Engineer: What is the target?

Analyst: It is a DUF2590 family protein from Desulfobacterales, possibly just one domain of it. The site is mostly helical, with acidic Asp34, Glu41 and Glu42 and hydrophobic Met38, Phe44, Met63 and Leu66. Past Asn70, it runs into a loop carrying Asp71, Val72 and Arg73.

Engineer: The binder is a nanobody, numbered sequentially along its chain rather than by an antibody scheme.

Target sequence: MAMYLDLLIEDDDLVLDAGGNPVTITDRDVIAQDLVHMIREEGFLPPLVGNRNRGLVDRTKMMITLAVDNDVRIVPGSAAIDEVKPGEFYLRAETMDFGPIGFSLEV

Starting nanobody: QVQLVESGGGLVQAGGSLRLSCAASGITVSIYSMAWYRQDPGKQRALVARISLMGITEYDDSVKGRFTISRDNAKNTVHLQMNSLKPEDTAVYYCNAFLYGPNPQYWGQGTQVTVSS

This is the structural model for those sequences.
């Protein structure tokens, strides 16, 4: 099986990881896809997106960030969830080796 | 270091009950998908029950209605309540902690469950 890889370019320069290696788009996309999959499979989305119980929403946000921070590819403590508007949530985090990631939390 | 330690196995007559416990150290069970697997001689481990971080449970068809997985976050433990046991339930049962992707997966040493006729 072949994977397509491309280099991440920012401000006309390669983005480098902590070890000085060029960052690829696939590396961050893989991490983001894994996190989206985990969030869906663990059942986090129904209590978060469609729920009026603020306590449950806040607890769910906390649990998601703890789970994301537990991923070995994520800088511990870097995960956060922003409520862009009611019922619409965006996760952001820093990867250990590939810079920031973020994605919308969708059912 | 991460350890999962199973207890509660043993010999029981058909129709009886056992409660398996899995005590975790080095990880917090509340942020892992936790599961019980069984292994029959000469076979791969097979999923018996799973509980997600949000408490969603999944069971093998052969144990639905008889087994219940639960998590006690305060004690950092996972349990498998096994009721109406049958000789076919005889196996080594393993506790498993999984956070998906390339993250480490952890296993206990297993506990023997033997159900006599």
């Amino acid at each position: 099986m072949a994977m397509y890889l491309d280099l991440l370019i920012e401000d006309d320069d390669l983005v480098l990881d902590a070890g000085g290696n060029p960052v690829t788009i696939t590396d961050r996309d893989v991490i983001a896809q894994d996190l989206v999959h985990m969030i869906r499979e663990e059942g986090f989305l129904p209590p978060l997106v469609g729920n009026r119980n603020r306590g449950l929403v806040d607890r769910t946000k906390m649990m998601i960030t703890l789970a994301v921070d537990n991923d070995v590819r994520i800088v511990p403590g870097s995960a956060a969830i922003d409520e862009v508007k009611p019922g619409e949530f965006y996760l952001r985090a820093e990867t250990m080796d590939f810079g920031p990631i973020g994605f919308s939390l969708e059912v | 270091q991460v350890q999962l330690v199973e207890s509660g196995g043993g010999l029981v007559q058909a129709g009886g009950s056992l409660r398996l416990s899995c005590a975790a150290s080095g990880i917090t069970v509340s942020i892992y998908s936790m599961a019980w697997y069984r292994q029959d001689p000469g076979k791969q481990r097979a999923l018996v029950a799973r509980i997600s971080l949000m408490g969603i449970t999944e069971y093998d068809d052969s144990v639905k209605g008889r087994f219940t997985i639960s998590r006690d976050n305060a004690k950092n433990t996972v349990h498998l309540q096994m009721n109406s046991l049958k000789p076919e339930d005889t196996a080594v049962y393993y506790c498993n902690a999984f956070l998906y992707g390339p993250n480490p997966q952890y296993w206990g040493q297993g506990t023997q469950v033997t159900v006599s006729s």

How is each mutant judged?

Analyst: It is compared with the running best, initially the starting nanobody. Structures and outcomes alike come from computational prediction, with no assay behind them.

Engineer: What happens with the nanobody's Met54 to Trp in CDR2, plus Asn103 to Thr in CDR3?

Analyst: The mutant comes out far behind in the prediction. Met54 makes a backbone hydrogen bond with target Glu42 and lies against Gly43, Phe44, Pro47 and Met63, while Asn103 hydrogen-bonds to target Asp71 and the Val72 backbone. The mutant has no reliable placement, so either a bulky ring or a shortened polar side chain could be responsible.

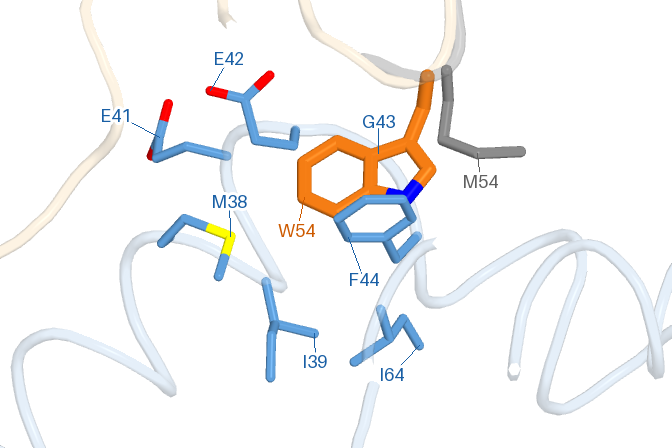
Met54 to Trp, overlaid on the earlier pose near target Glu42, Gly43 and Phe44, with the old side chain gray, the new one orange and target residues blue. Throughout, dashed lines are the polar contacts of just the one model drawn; the discussion ignores those that don't recur across predictions.

Engineer: And Ser52 to Arg, in CDR2?

Analyst: Computed binding is about unchanged, so the starting design stays. Serine hydrogen-bonds to the backbone of target Glu42, whereas arginine forms salt bridges with Glu41 and Glu42. The charges match, but the gain may only offset the lost hydrogen bond.

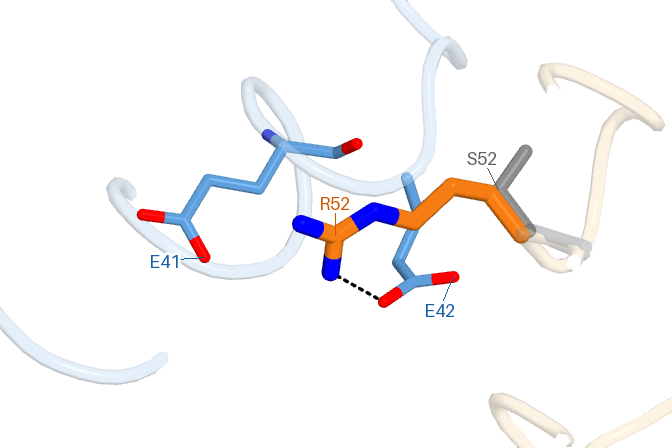
Ser52 to Arg beside target Glu41 and Glu42.

Engineer: What about Ser30 to Leu with Ile31 to Leu, both in CDR1?

Analyst: The modelled interaction gets stronger, and this becomes the running best. Ser30 only grazes target Met63, but Leu30 packs against it. Position 31 moves its packing from target Asn70 to Leu66 and adds a backbone hydrogen bond to Asn70. Covering this hydrophobic patch plausibly outweighs two losses, Tyr32's hydrogen bond to target Asn70 and Met54's contact with target Met63. Neither leucine can be credited alone.

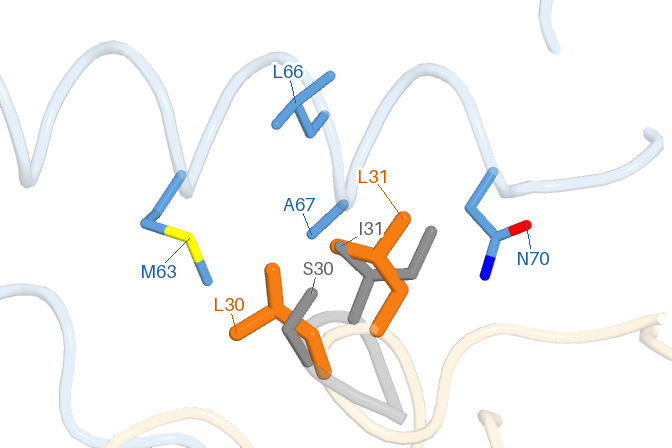
Ser30 to Leu and Ile31 to Leu with target Met63, Leu66, Ala67 and Asn70.

Engineer: Staying in CDR1, how do Leu30 to Trp and Tyr32 to Arg fare?

Analyst: Computed binding goes down sharply. Trp30 rests on target Leu66 instead of Met63, and Arg32, like the tyrosine, only brushes target Asn70. The large ring may fit the patch poorly, or the new charge may lack a partner, but these modest contact changes don't explain so large a drop.

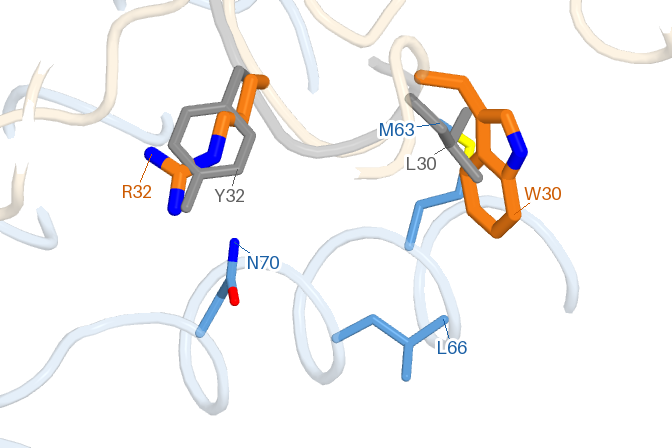
Leu30 to Trp and Tyr32 to Arg near target Met63, Leu66 and Asn70.

Engineer: What does Ser52 to Arg do now that both leucines are in place?

Analyst: The prediction is essentially level, and Ser52 stays. Arginine again gives up the hydrogen bond to the target Glu42 backbone, this time for a salt bridge with Glu42 alone. It looks like another even trade.

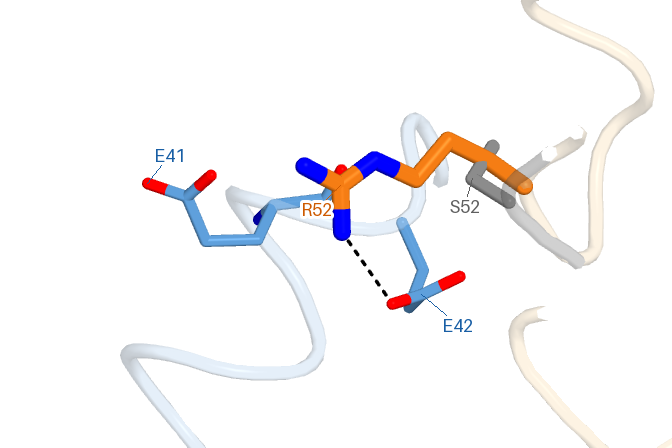
Ser52 to Arg with target Glu41 and Glu42.

Engineer: How about Tyr32 to Asn in CDR1 and Tyr100 to His in CDR3?

Analyst: That pair is predicted to impair binding. Tyr100 lies against target Asp34, Leu35 and Met38 and hydrogen-bonds to Asp71. The smaller histidine keeps only Asp34 and Met38, and Asn32 loses tyrosine's faint touch on target Asn70. The nanobody's Leu99 picks up target Met38, apparently too little to compensate.

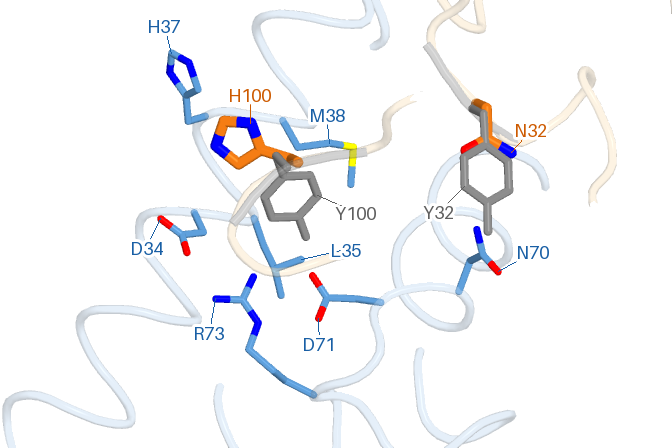
Tyr100 to His and Tyr32 to Asn with target Asp34, Leu35, Met38, Asn70 and Asp71.

Engineer: Take Leu53 to Thr in CDR2, together with Asn103 to Ser.

Analyst: The calculation strongly disfavors it. Leu53 packs against target Glu42 and Phe44, and its backbone hydrogen-bonds to Glu42. Threonine offers less hydrophobic surface, and serine may be too short for Asn103's bonds to target Asp71 and Val72. With no dependable pose for the mutant, both remain guesses.

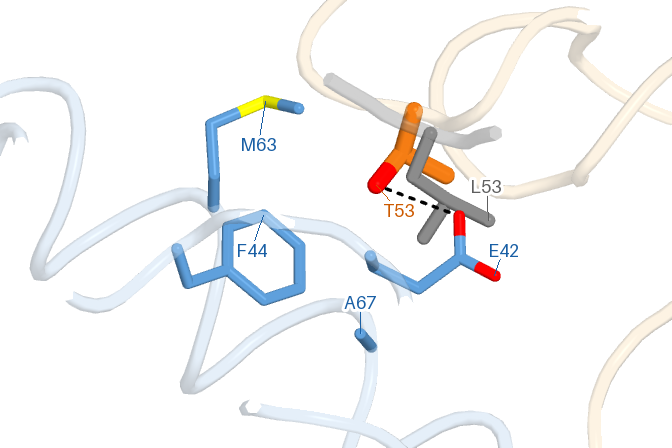
Leu53 to Thr near target Glu42, Phe44, Met63 and Ala67.

Engineer: What follows from Leu31 to Glu with Met54 to Leu?

Analyst: The modelled interaction gets much weaker, and no trustworthy pose emerges. Glutamate puts a charge where Leu31 meets hydrophobic target Leu66. Branched leucine may also fit less well than flexible methionine along target Glu42, Gly43 and Phe44. The two effects can't be separated.

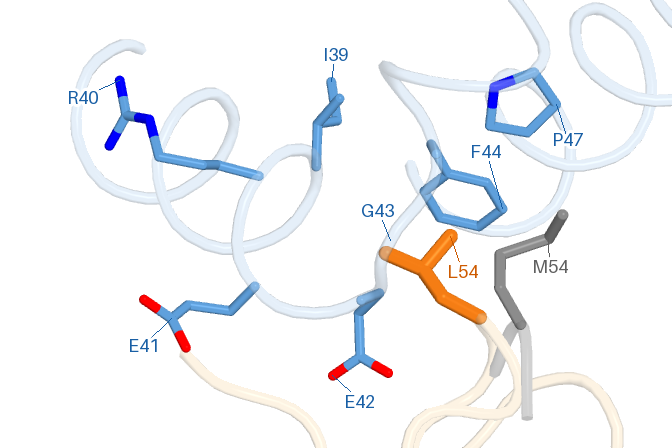
Met54 to Leu, overlaid on the earlier pose, beside target Glu42, Gly43, Phe44 and Pro47.

Engineer: And Leu31 to Val combined with Ser52 to Arg?

Analyst: This one comes out behind in the prediction. Val31 touches target Leu66 and Ala67 but lacks leucine's backbone hydrogen bond to Asn70, while Arg52 again pairs with target Glu42. Since arginine alone is neutral on this same design, the shorter valine is the likelier cause.

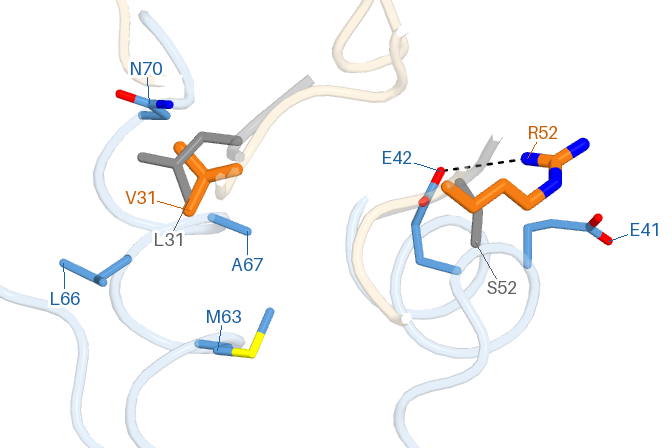
Leu31 to Val and Ser52 to Arg with target Glu42, Leu66, Ala67 and Asn70.

Engineer: What does Leu53 to Tyr do by itself?

Analyst: Computed binding goes down steeply. Leucine sits against target Glu42 and Phe44, whereas the tyrosine mutant can't be placed with confidence. The space probably doesn't accommodate a long, rigid ring with a polar tip.

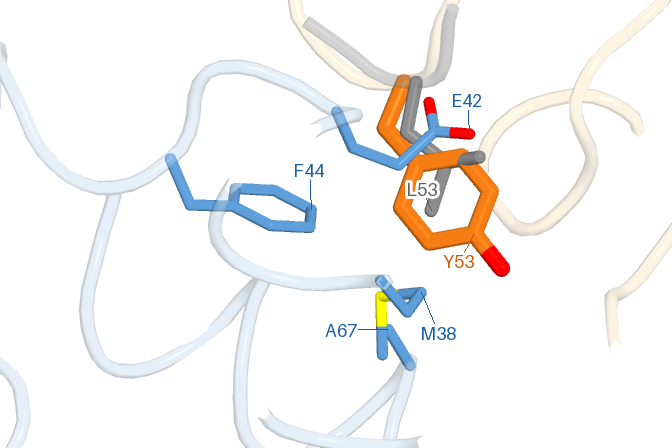
Leu53 to Tyr among target Met38, Glu42, Phe44 and Ala67.

Engineer: And Leu53 to Ile?

Analyst: It is predicted to improve binding, so Ile53 joins the two leucines in the running best. It keeps the backbone hydrogen bond to target Glu42 and the packing on Glu42 and Phe44, while the nanobody's Pro104 loses contact with target Val72. The contacts don't explain the gain, though branching nearer the backbone may give a snugger fit.

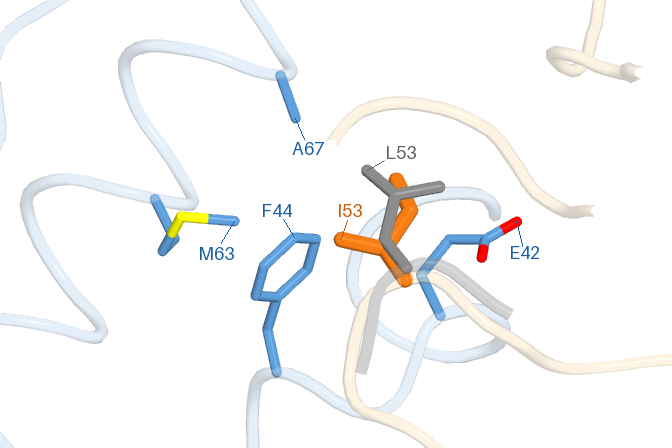
Leu53 to Ile near target Glu42, Phe44, Met63 and Ala67.

Engineer: What about Leu30 to Arg and Ser33 to Glu, in CDR1?

Analyst: The mutant falls far behind in the prediction. The nanobody adopts a different pose, with Arg30 forming a salt bridge to target Glu10 in place of leucine's packing on Met63. Ser33 just reaches target Glu42, but Glu33 holds no stable contact. Lost hydrophobic packing and repulsion between glutamates could both contribute.

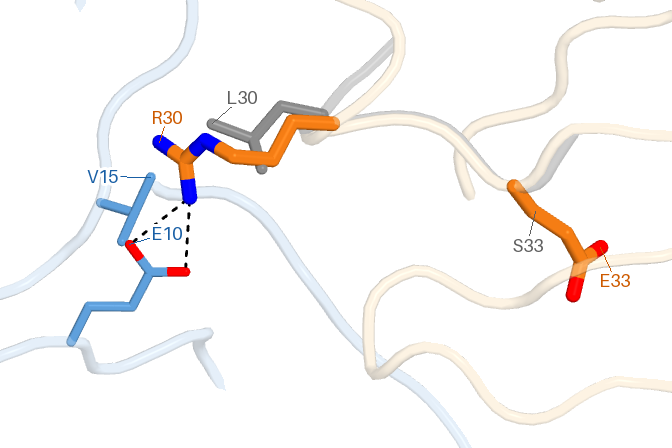
Leu30 to Arg and Ser33 to Glu, with the old binder overlaid on the new pose, and target Glu10 and Val15.

Engineer: How does Asn103 to Lys do alone?

Analyst: It is heavily disfavored by the calculation. Asparagine's hydrogen bonds to target Asp71 and the Val72 backbone disappear. Lysine bonds to the target Asn70 backbone instead, and the nanobody's Leu99 loses its contact with Asn70. No salt bridge forms with Asp71, which suggests this loop suits a compact amide better than a long opposite charge.

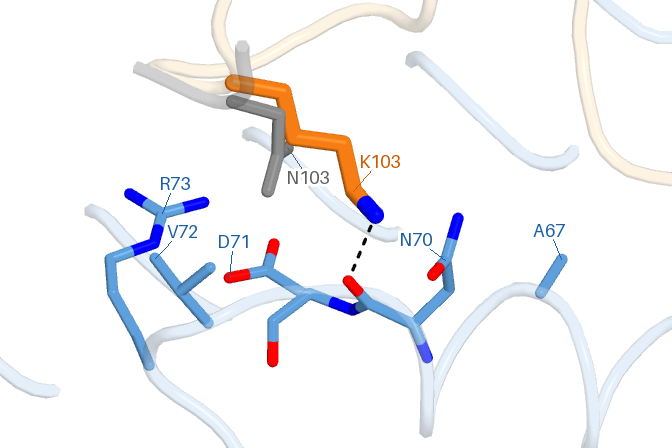
Asn103 to Lys beside target Asn70, Asp71, Val72 and Arg73.

Engineer: Consider Ser33 to Asp with Tyr100 to Gln.

Analyst: The modelled interaction is far weaker, and the pose is uncertain. Aspartate brings a negative charge to a position near target Glu42, and glutamine removes the ring that now lies on target Asp34 and His37. Either could account for it.

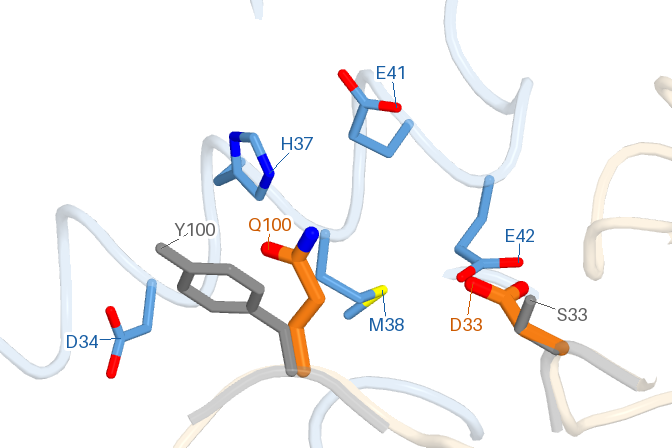
Tyr100 to Gln and Ser33 to Asp, overlaid on the earlier pose, with target Asp34, His37 and Glu42.

Engineer: What of Ser52 to Tyr and Tyr100 to Leu?

Analyst: Together they are predicted to impair binding severely. Tyr52 leans on target Glu41 and Glu42, with neither serine's hydrogen bond nor arginine's charge. Leu100 keeps target Asp34 but loses His37. Each gives something up, and their shares are unknown.

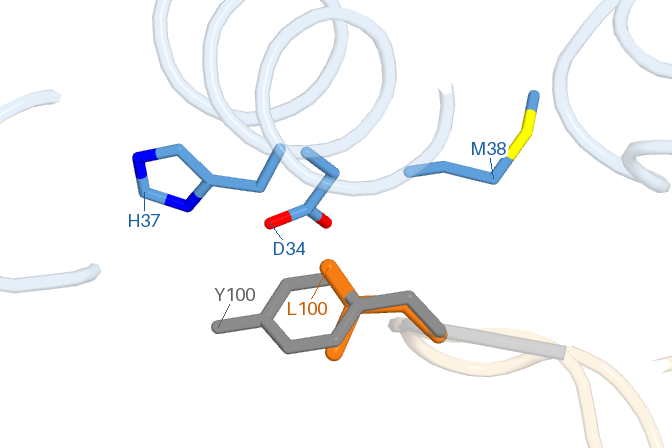
Tyr100 to Leu near target Asp34, His37 and Met38.

Engineer: And Ile53 to Lys, with Pro102 to Trp in CDR3?

Analyst: Computed binding goes down a long way, with no credible pose. Lysine could in principle pair with target Glu42, but it puts a charge where isoleucine meets Phe44. Tryptophan replaces a small, loop-stiffening proline that rests on target Arg73. Both are plausible causes.

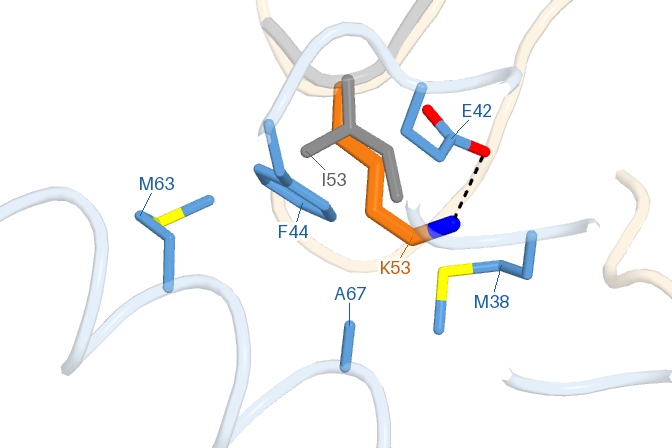
Ile53 to Lys among target Met38, Glu42, Phe44 and Met63.

Engineer: How do Ser52 to Glu and, in CDR3, Leu99 to Val fare?

Analyst: They come out far behind in the prediction. Glu52 has no lasting contact, and Val99 shifts from target Asn70 to Glu42. The nanobody's Ile53 and Met54 both lose their backbone hydrogen bonds to Glu42, and Met54 its packing there. Leu31 and Tyr32 gain contacts with target Asn70, and Tyr100 a backbone bond to Glu42, apparently without compensating. Charge repulsion may be pushing CDR2 away, though valine's part is not isolated.

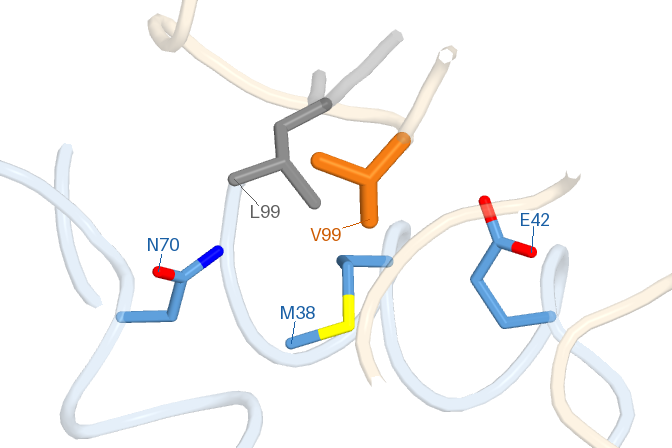
Leu99 to Val with target Met38, Glu42 and Asn70.

Engineer: What about Ser52 to Arg with Leu99 to Ala?

Analyst: Computed binding goes up, making this the running best. Arg52 trades serine's bond to the target Glu42 backbone for one to the Glu41 backbone, and forms salt bridges with both glutamates. Ala99 gives up leucine's contact with target Asn70, but the nanobody's Tyr32 now hydrogen-bonds there, and Ser33 and Tyr100 hydrogen-bond to target Glu42. Alanine may make room for this network. Still, it never appears alone, and arginine's neutral results come from designs without Ile53, so the credit belongs to the pair.

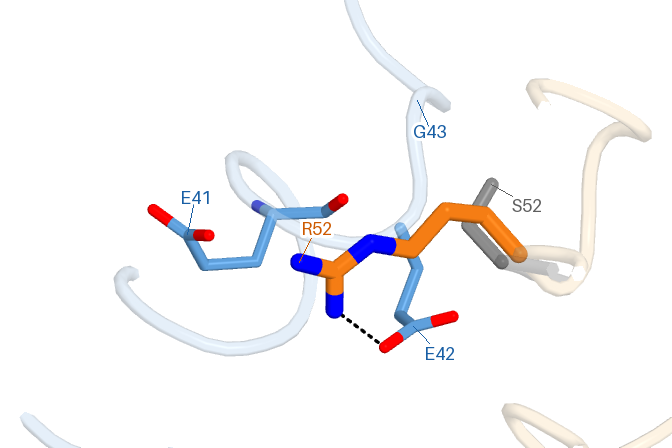
Ser52 to Arg beside target Glu41, Glu42 and Gly43.

Engineer: Which design is best overall?

Analyst: The one carrying Leu30, Leu31, Arg52, Ile53 and Ala99. It comes out far ahead of the start in the prediction, with a confidently modelled interface, although whether it really binds is unknown.

Its sequence is: QVQLVESGGGLVQAGGSLRLSCAASGITVLLYSMAWYRQDPGKQRALVARIRIMGITEYDDSVKGRFTISRDNAKNTVHLQMNSLKPEDTAVYYCNAFAYGPNPQYWGQGTQVTVSS

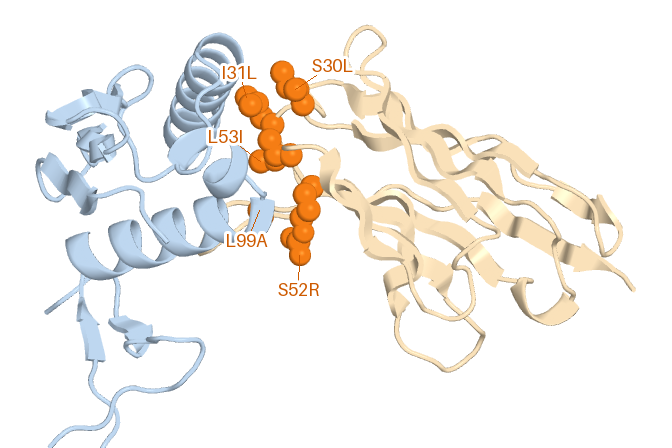
The whole final complex, with the target pale blue, the binder pale orange and side chains that differ from the start as orange spheres.

Engineer: So what does this target want from a binder?

Analyst: The predictions favor an interface centered on target Glu42. The nanobody's Ile53 and Met54 hold it through backbone hydrogen bonds while packing against target Phe44, and Ser33 and Tyr100 add side-chain bonds. Position 53 does best with a medium-sized aliphatic residue, isoleucine over leucine. Arginine at 52 complements target Glu41 and Glu42, but is favored only alongside a small alanine at 99.

On the flanks, the calculation favors leucines at 30 and 31 over target Met63 and Leu66, and an amide at 103 for target Asp71 and Val72. The best design also keeps Tyr32 on target Asn70, Pro102 on Arg73, and Tyr100's ring against His37 and Met38.

The clearest things to avoid are tyrosine at 53 and lysine at 103, each strongly disfavored alone. Evidence from paired mutations is less certain, but it argues against acids at 33 or 52, charges at 30, 31 or 53, tryptophan at 30, 54 or 102, and smaller side chains at 31 or 100.